How can a small antibody domain hold a protein surface that is mostly greasy and aromatic, yet carries an acid, a base and a histidine that all need suitable partners? Oily side chains can cover the greasy parts, but any polar group buried without a partner costs binding. The target here is dihydrofolate reductase from Lactobacillus taiwanensis, an enzyme that makes tetrahydrofolate, and the binder is a nanobody. All the structures and outcomes below are computed predictions; nothing here has been measured in a laboratory.

Target sequence: MLRFIWAEDEASYIGYQGRLPWHLPADMKHFKELTSDHVIVMGRKTFESFPGLLPKREHVILSTSPILQREYQDNPRVKIFSQIEQLRNWLGNHSNEIIDIIGGARLFEEFKNDVDVLQKTKIHHLFVGDTKMSDINYDDFKLFNIEKHSADNKNEFDYDFLEYKRIKK

Starting nanobody: QVQLVESGGGLVQPGGSLRLSCAASGFTFSNYIMNWYRQVPGQGLEWVTSIYIPGSTRYADSVKGRFTVSRDNPKSTVSLQMNSLKPEDTGVYYCMAAGGYVYSFEHWGQGTQVTVSS

This is the structural model for those sequences.
């Protein structure tokens, strides 16, 4: 089962200069709860933004970096593919697992027609951004769940957690 | 290796001013949202202000118009100018750096005491 996990603002921005435009602790907790014990799939820039490997997750990275390949070649929690077709074949052979694509924008664009579940956080504010979420055809999905949350002392903005499931044909 | 060190706290009378500073090291400062939180006795930890990567700022309603946050990326410092201080501003003030893409990581300072008392 292939899932997209992301947060976006009112204009569907997902990033600014390679970073999140916001700080929202509830979304950090939600991300951890959704992705723990699962495979997370990401681009090189997303991986390099981590201070280290995330606990309880297998990391699958799309990267042509030979330095990154060499650094992690013996690490069982890290798998690196240099070509998109290698990643597609690997995903096809692991279709019985929960696999979370967490970005960036290129990976979302590449797999938007293959994804089964959308886990979207909608943040009710307009930030300064330079990277938008891929244009997903929501006609192919049904809204399964929505959790609405108000701002509080730790979370500066109102936000919703939305789950969409692809309509099988 | 990541360090955030707050300074500039102290005892001040109501209506007075203080300037807090936070010196950062061990990370690329300009890539982080910088934040001030305070621990008020009996009320838990509360958000005070944020300064975002493009330089925009936000403030809690309780401090808006009285506090000003700024950052100096070349010097890896964030500052909080606190004017028209009130007894309810008393607390331990923490600097926090938030960074990442998709998943945000927090780095916290050890805090500096601000006491507003006559």
């Amino acid at each position: 089962m292939l899932r997209f996990i992301w947060a976006e603002d009112e204009a569907s921005y997902i990033g600014y200069q390679g970073r999140l435009p916001w700080h929202l602790p509830a979304d950090m907790k939600h991300f951890k709860e959704l992705t723990s014990d699962h495979v997370i799939v990401m681009g090189r820039k997303t991986f390099e933004s981590f201070p280290g490997l995330l606990p309880k997750r297998e990391h699958v990275i799309l990267s042509t970096s030979p330095i990154l390949q060499r650094e992690y070649q013996d690490n069982p929690r890290v798998k690196i593919f240099s070509q998109i077709e290698q990643l597609r074949n690997w995903l096809g052979n692991h279709s019985n697992e929960i696999i979370d694509i967490i970005g960036g924008a290129r990976l979302f664009e590449e797999f938007k027609n293959d994804v089964d579940v959308l886990q979207k956080t909608k943040i009710h504010h307009l930030f300064v951004g330079d990277t938008k979420m891929s244009d997903i055809n929501y006609d192919d999905f049904k809204l399964f769940n929505i959790e609405k949350h108000s701002a509080d002392n730790k979370n500066e903005f109102d936000y919703d957690f939305l789950e969409y499931k692809r309509i099988k044909k | 290796q990541v360090q955030l060190v707050e300074s500039g706290g102290g005892l001040v009378q109501p209506g007075g001013s203080l300037r807090l500073s936070c010196a950062a090291s061990g990370f690329t400062f300009s890539n982080y949202i910088m934040n001030w939180y305070r621990q008020v006795p009996g009320q838990g930890l509360e958000w005070v202000t944020s300064i975002y990567i493009p330089g925009s700022t936000r403030y809690a309603d309780s401090v808006k118009g009285r506090f000003t946050v700024s950052r100096d990326n070349p010097k890896s410092t964030v500052s909080l100018q606190m004017n028209s201080l009130k007894p309810e501003d008393t607390g331990v003030y923490y600097c926090m750096a938030a960074g990442g893409y998709v998943y945000s990581f927090e780095h916290w300072g050890q805090g500096t005491q601000v006491t507003v008392s006559s």

Residues are numbered sequentially along each chain, not by an antibody scheme. In the starting model, the target offers W22, F31, F50, P51, L54, F127 and F157 as greasy surface, with R19, H23 and E156 as polar points. The nanobody's CDR1 lies near R19 and W22. Its CDR2 reaches Y16, F127, V128 and E156, where R58 forms a salt bridge with E156. Its CDR3 covers H23, F31 and F50. This design is the first "current lead", and each mutant is compared with whichever lead stands at the time.

What happens when N35K in CDR1, Y52F in CDR2 and Y101S in CDR3 are made together? In the lead, N35 has no steady target contact, Y52 lies against F127 and hydrogen-bonds to E156, and Y101 touches G18 and T46.

Result: Predicted affinity is far higher, and this mutant becomes the current lead. K35 now contacts and hydrogen-bonds to H23 and forms a salt bridge with E156. F52 loses its hydrogen bond but touches F127 and F157, while S101 sits against S49. The new pairing of opposite charges probably helps, though the three substitutions cannot be separated.

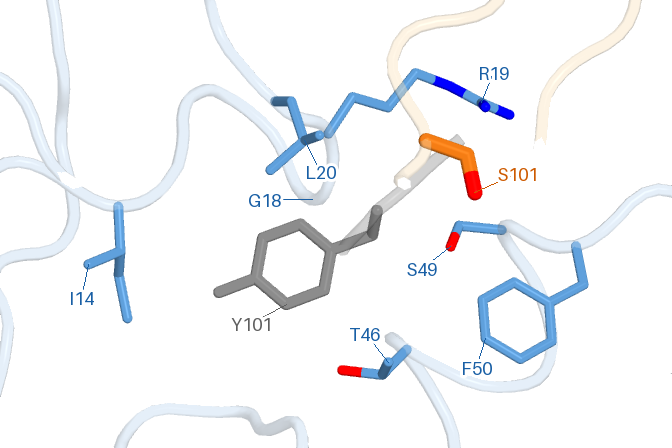
Close-up of Y101S, with the old side chain gray, the new one orange and target residues including G18, T46 and S49 blue. Throughout, dashed lines are the polar contacts of just the one model drawn; the description keeps to bonds found in a majority of the models.

Does F105Q in CDR3 help or hurt? F105 rests against the target's P51.

Result: The mutant scores above the current lead and replaces it. Q105 has no steady contact of its own, but the backbones of L45 and W47 gain hydrogen bonds to N153, while F52 loses F127. A likely reason is that position 105 tolerates a polar side chain better than a purely greasy ring.

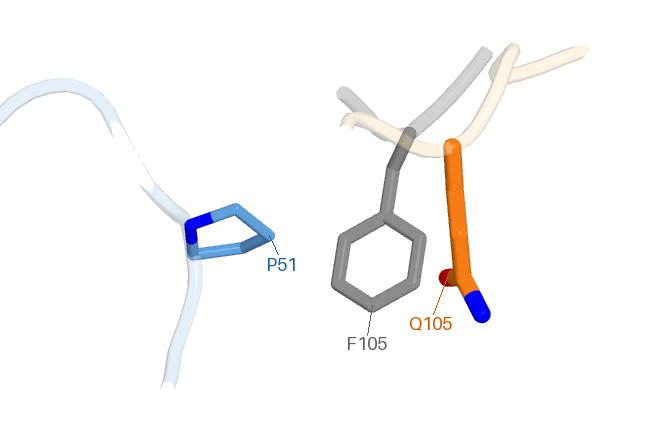
Close-up of F105Q beside the target's P51.

I33 in CDR1 lies against W22 and H23. What does the larger, aromatic side chain of I33F do there?

Result: Predicted affinity is far lower, so the current lead stays. F33 keeps W22 and H23 and adds P21, but the whole pose shifts and W47's backbone loses its hydrogen bond to N153. The extra contact does not pay; the ring is probably too bulky for this spot.

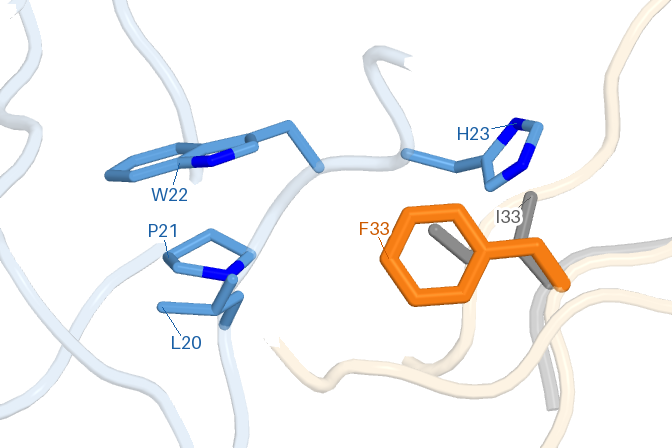
Close-up of I33F, with the target's P21, W22 and H23.

S56, in CDR2, makes no steady contact with the target. Does S56N, a slightly larger polar side chain, change anything?

Result: The mutant scores level with the current lead and is not carried forward. N56 only grazes V128, and W47's backbone hydrogen bond to N153 disappears. A polar side chain has little to gain from a greasy valine, which may be why so little changes.

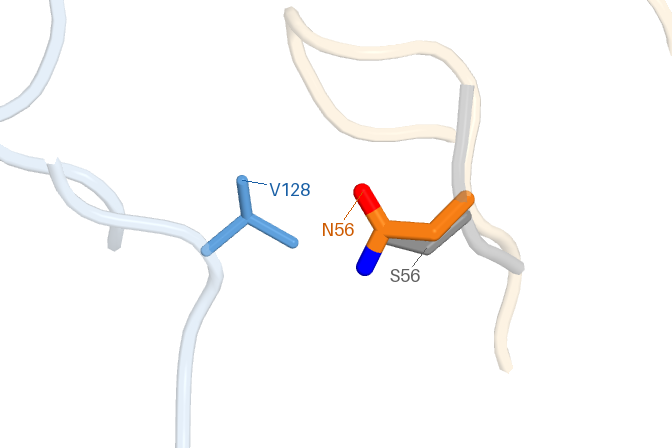
Close-up of S56N near the target's V128.

What if K35N, F52Y and S101Y return three positions to their starting residues? In the lead, K35 touches H23 and pairs with E156, F52 lies against F157, and S101 contacts S49 and F50 and hydrogen-bonds to the backbone of S49.

Result: Predicted affinity is far lower, and the lead is unchanged. N35 has no steady contact, Y52 hydrogen-bonds to E156, and Y101 spreads over G18, R19, T46 and S49. S104 gains a hydrogen bond to H23 and Q105 touches P51, but W47 loses its bond to N153. Losing the positive partner of E156 is a plausible cause, though it is not isolated.

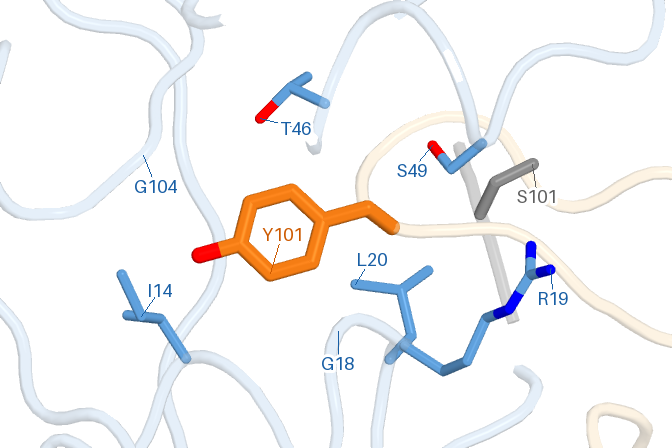
Close-up of S101Y, with target residues including G18, R19, T46 and S49.

The next mutant combines S56N and R58N in CDR2 with Q105Y in CDR3. S56 and Q105 have no steady contacts. R58 touches E156 and F157, forms a salt bridge with E156 and hydrogen-bonds to its backbone. Can the interface afford to lose that arginine?

Result: It appears so, because this mutant scores above the current lead and takes its place. N58 keeps a hydrogen bond to E156, Y105 lies against P51, and N56 again only grazes V128. F52 regains F127 and Y103 reaches F50. K35 still supplies a positive charge for E156, so a second one may be dispensable. S56N alone is neutral, but the shares of R58N and Q105Y remain unknown.

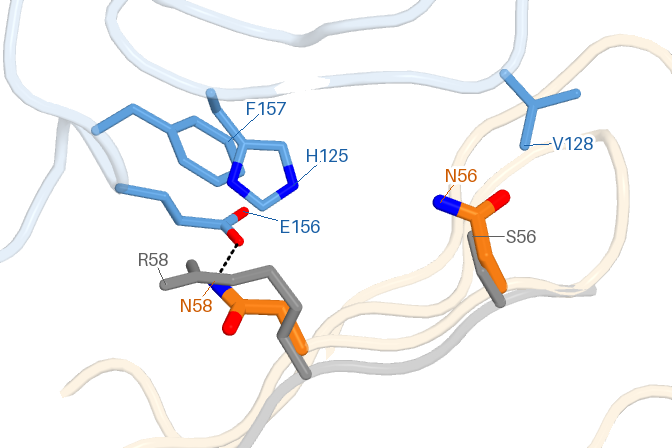
Close-up of R58N and S56N, with the target's V128, E156 and F157.

P54 in CDR2 fits against Y16 and V128. Would P54Y, with its broad aromatic ring, cover more of this surface?

Result: No. The mutant scores far below the current lead, which stands. Y54 keeps V128 but loses Y16, and Y103 loses F50. The larger side chain probably does not fit where the compact proline does.

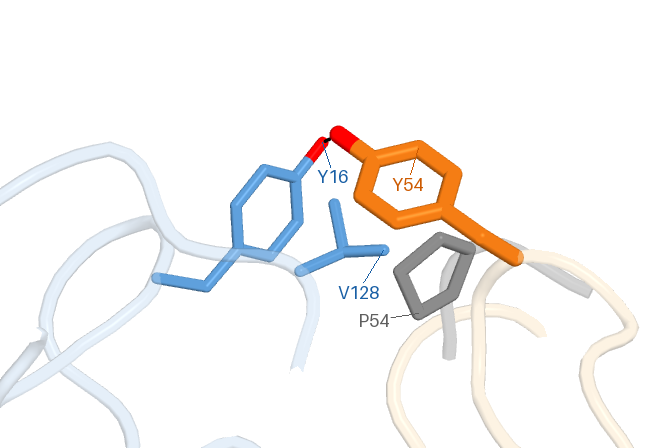
Close-up of P54Y, with the target's Y16 and V128.

How do P54D, S101Y and S104F fare together? P54 touches Y16 and V128, S101 holds S49 and F50, and S104 has only slight contact with M28 and P51.

Result: Predicted affinity is far lower, and the lead is kept. D54 retains only V128, and Y101 moves to G18, R19 and T46. F104 covers L20, W22, H23 and M28. K35 adds a hydrogen bond to the backbone of H23, M96 touches H23 and V102 touches T46, but N31 loses R19, F52 loses F127 and W47 loses its bond to N153. A charged aspartate against a greasy valine is one likely problem; the others cannot be judged separately.

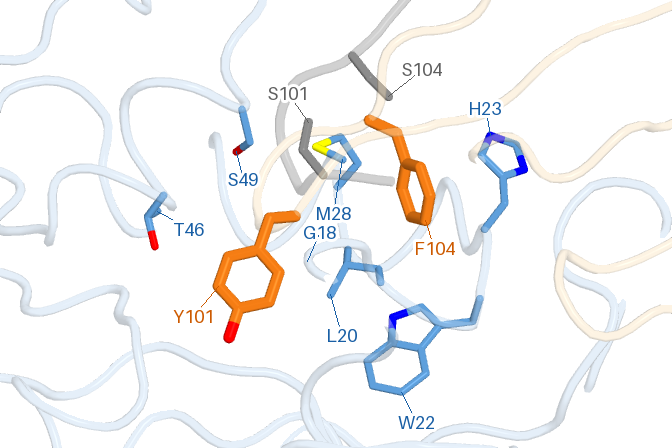
Close-up of S101Y and S104F, with target residues including G18, L20, W22, H23 and M28.

K35N, Y103F and E106Y come next. K35 bonds to H23 and pairs with E156, Y103 lies among F50, P51, L54 and P55, and E106 contacts H23 and hydrogen-bonds to it. Can the interface absorb all three substitutions?

Result: The mutant scores far below the current lead, which remains in place. The model does not settle on a reliable arrangement, so there are no new contacts to interpret. Two of the substitutions remove charged side chains that meet H23, which may contribute.

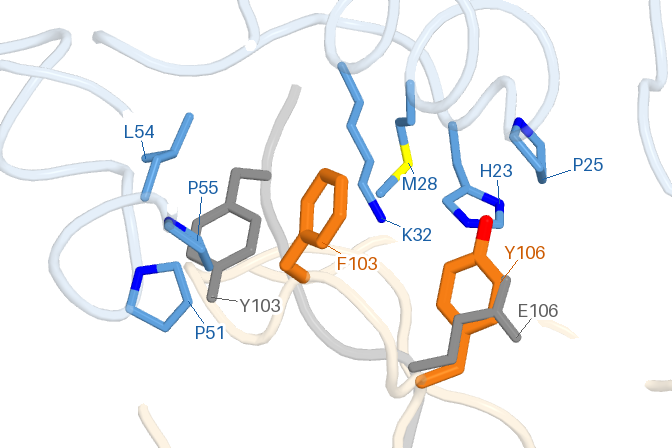
Y103F and E106Y laid onto the earlier design's pose, with target residues including H23, P51, L54 and P55.

What about S50N, N56L and E106L? S50 in CDR2 hydrogen-bonds to E156, N56 grazes V128, and E106 in CDR3 bonds to H23.

Result: Predicted affinity is far lower, and nothing is carried forward. Again the modelled placement is too uncertain for contacts to be read. Leucine's side chain cannot hydrogen-bond to H23 as E106 does, a possible part of the loss.

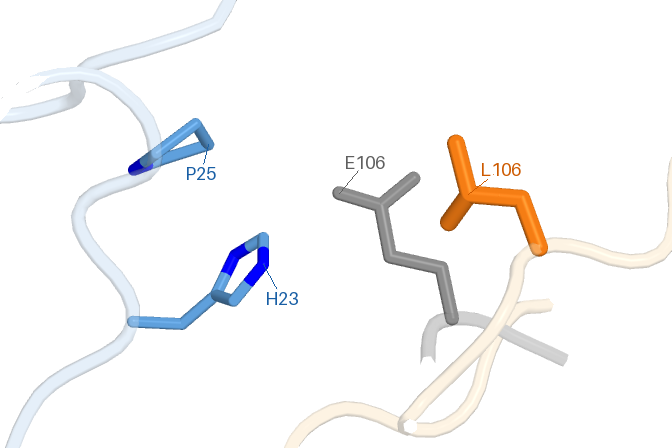
E106L laid onto the earlier design's pose, with the target's H23 and P25.

Can an arginine at 58 stand in for the lysine at 35? This mutant carries K35N, P54G and N58R. K35 meets H23 and E156, P54 rests on Y16 and V128, and N58 hydrogen-bonds to E156.

Result: The mutant lands far below the current lead, which holds. With no dependable pose, it is unclear whether R58 reaches E156 at all. Glycine has no side chain to cover Y16 and V128, so P54G may add to the loss, but the cause stays open.

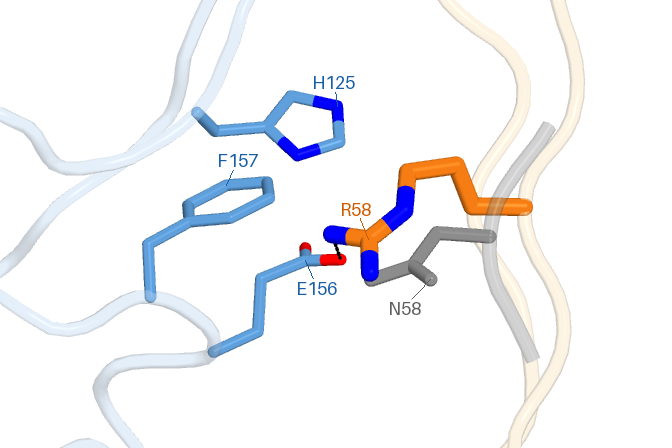
Close-up of N58R, with the target's E156 and F157.

I53W, P54N and V102Y put two larger aromatic residues and one polar residue into the loops. I53 touches Y16, P54 touches Y16 and V128, and V102 sits against F31 and F50. Is bigger better?

Result: Not here: predicted affinity is far lower, and the lead is retained. W53 adds P21 to Y16, N54 only brushes V128, and Y102 trades F50 for L20 while keeping F31. K35 bonds to the backbone of H23, and W47's bond to N153 now runs backbone to backbone, but L45 loses its own and S101 loses F50. Polar asparagine probably suits the greasy V128 less well than proline does.

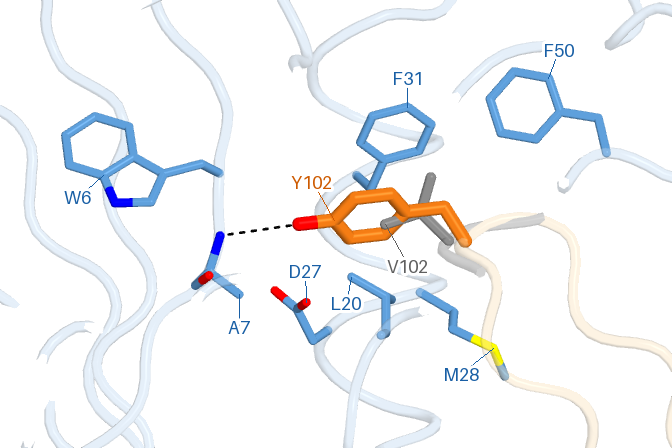
Close-up of V102Y, with target residues including L20, F31 and F50.

Suppose S50W, F52Y and S101W are made together. S50 hydrogen-bonds to E156, F52 lies on F127 and F157, and S101 holds S49 and F50.

Result: The mutant scores far below the current lead, so none of the three is kept. W50 contacts E156 and F157, Y52 turns to P21, W22 and F127, and W101 covers L20, F31, T46 and I102. In exchange, G100 loses its backbone hydrogen bond to L20 and Y103 loses F50. Two tryptophans in place of serines probably crowd the interface.

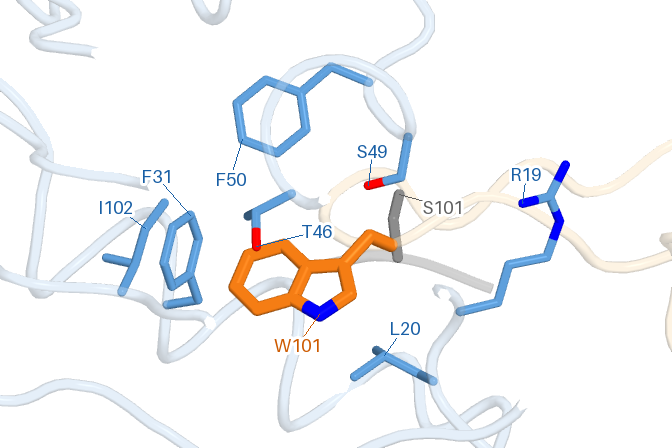
Close-up of S101W, with target residues including L20, F31, T46 and I102.

How much do small polar changes matter in F52Y, P54N and Y103F? F52 touches F127 and F157, P54 touches Y16 and V128, and Y103 rests among F50, P51, L54 and P55.

Result: Predicted affinity is lower, and the current lead stands. Y52 keeps both phenylalanines and gains a hydrogen bond to E156. N54 loses Y16, and F103 contacts F31, K32, F50, L54 and R57. K35 bonds to the backbone of H23, E46 touches N153 and W47's bond to N153 becomes backbone to backbone, while I33 loses H23 and L45 loses N153. The contacts do not clearly explain the drop.

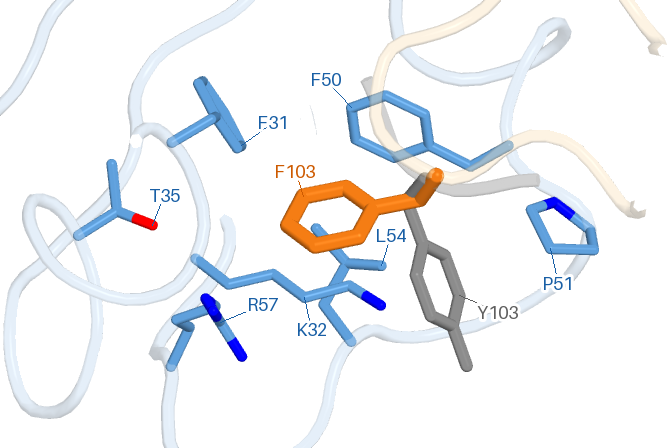
Close-up of Y103F, with target residues including F31, K32, F50, L54 and R57.

S50 hydrogen-bonds to the acidic E156. Should S50K, which brings a positive charge, strengthen that link?

Result: The salt bridge does form, yet predicted affinity is far lower and the lead is unchanged. K50 also touches E156, but F52 loses F157, S101 loses F50 and W47 loses its bond to N153. The longer side chain probably disturbs its surroundings more than its charge helps.

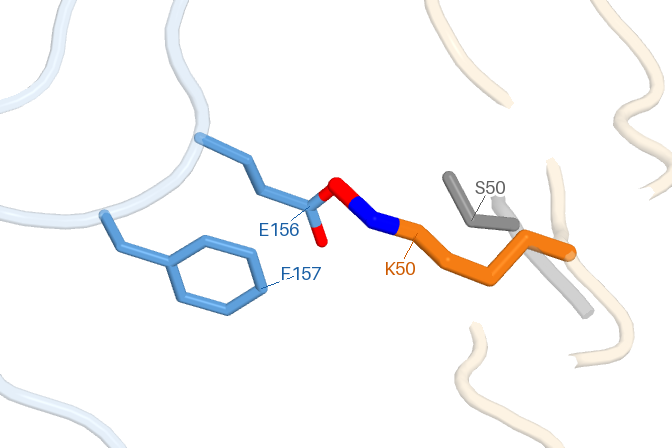
Close-up of S50K, with the target's E156 and F157.

Would an uncharged aromatic do better at the same position? S50Y replaces the serine that bonds to E156.

Result: It does not; the mutant scores far below the current lead, which is kept. Y50 lies against E156 and F157 and hydrogen-bonds to the backbone of H23, as K35 now does too. N58 loses its bond to E156, however, and W47 loses N153. Size is again the likely difficulty.

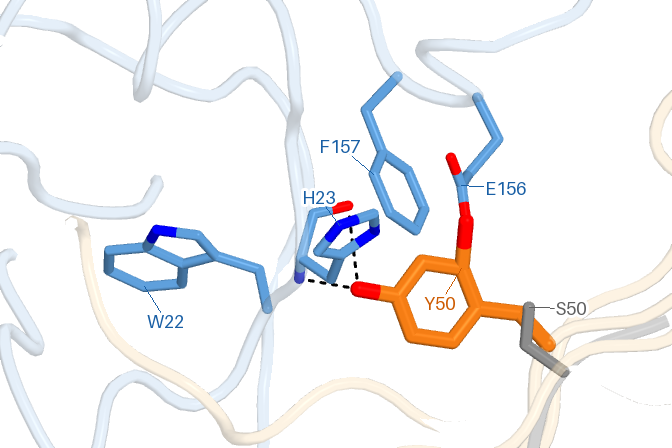
Close-up of S50Y, with the target's W22, H23, E156 and F157.

N31L, I33F and F52L exchange one polar and two greasy residues. N31 touches R19, I33 touches W22 and H23, and F52 covers F127 and F157. What follows?

Result: Predicted affinity is far lower, and the lead survives. L31 only skims R19, F33 adds P21, and L52 keeps F127 but loses F157. K35 bonds to the backbone of H23 and W47 to that of N153, while L45 loses N153 and S101 its bond to the backbone of S49. I33F is already harmful alone, so it may account for much of the fall.

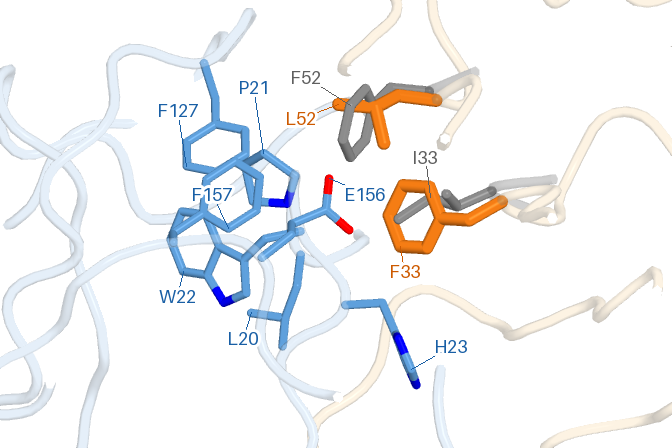
Close-up of I33F and F52L, with target residues including P21, W22, H23, F127 and F157.

Finally, consider I53V, N56Y and S104F. I53 touches Y16, N56 grazes V128, and S104 has slight contact with M28 and P51. Can more greasy contact in CDR3 raise the prediction?

Result: The mutant scores below the current lead and is not adopted. V53 keeps Y16, Y56 settles on V128, and F104 covers L20, H23, L24 and M28. S101 bonds to S49, K35 to the backbone of H23, and V102 touches T46. Against this, I33 loses H23, and L45 and W47 lose their bonds to N153. Added greasy contact evidently does not guarantee a gain, and the cause is not isolated.

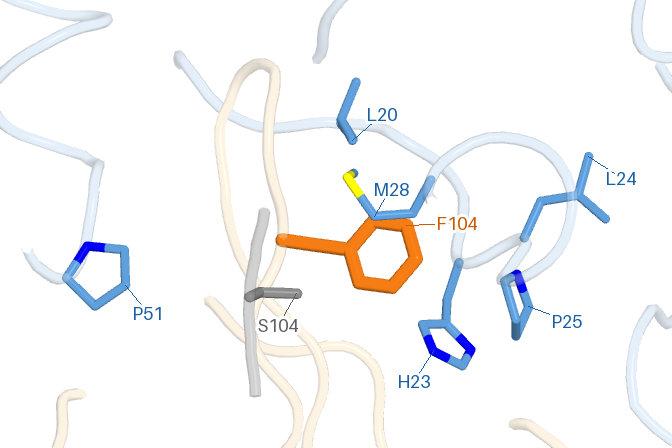
Close-up of S104F, with target residues including L20, H23, L24 and M28.

The overall best is therefore the mutant that joins S56N, R58N and Q105Y to the earlier gains. Its predicted affinity is far higher than that of the starting design.

Best design: QVQLVESGGGLVQPGGSLRLSCAASGFTFSNYIMKWYRQVPGQGLEWVTSIFIPGNTNYADSVKGRFTVSRDNPKSTVSLQMNSLKPEDTGVYYCMAAGGSVYSYEHWGQGTQVTVSS

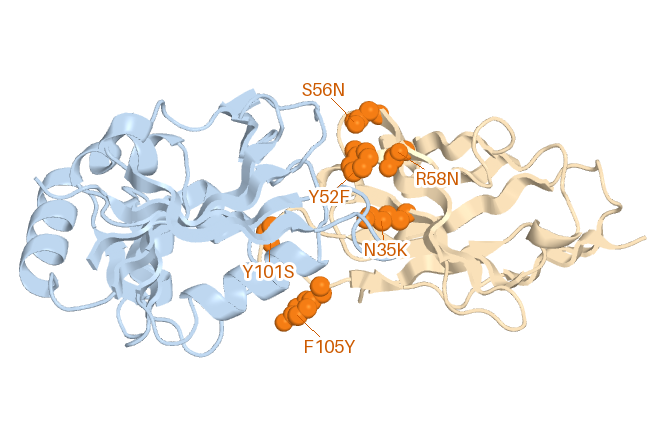
The whole complex, with the target pale blue, the nanobody pale orange and the side chains that differ from the start as orange spheres.

What does this target want from a binder? The predictions favor one well-placed positive charge facing E156 and H23. K35 fills that role, and every mutant that removes it falls far, though always alongside other substitutions. N58 suffices beside it, with a hydrogen bond to E156. Position 50 favors a small serine: lysine and tyrosine each fail alone, even when they make new contacts with E156.

The greasy surface favors fitted side chains over large ones. I33 suits W22 and H23 better than phenylalanine does, and compact P54 suits Y16 and V128 better than tyrosine does. F52 against F127 and F157, and Y103 among F50, P51, L54 and P55, belong to the best design, but their replacements are tested only in combinations. The same doubt covers S101 at S49 and E106 at H23: small and polar at the first, acidic at the second, seem the safer choices. At 105, near P51, glutamine is better than phenylalanine, and tyrosine appears in the best design. Position 56 matters little between serine and asparagine.

The predictions advise against adding bulk at 33, 50 or 54 merely to gain contacts, and against giving up the charge at 35. A new contact, even a salt bridge, is worth having only if the rest of the interface stays in place.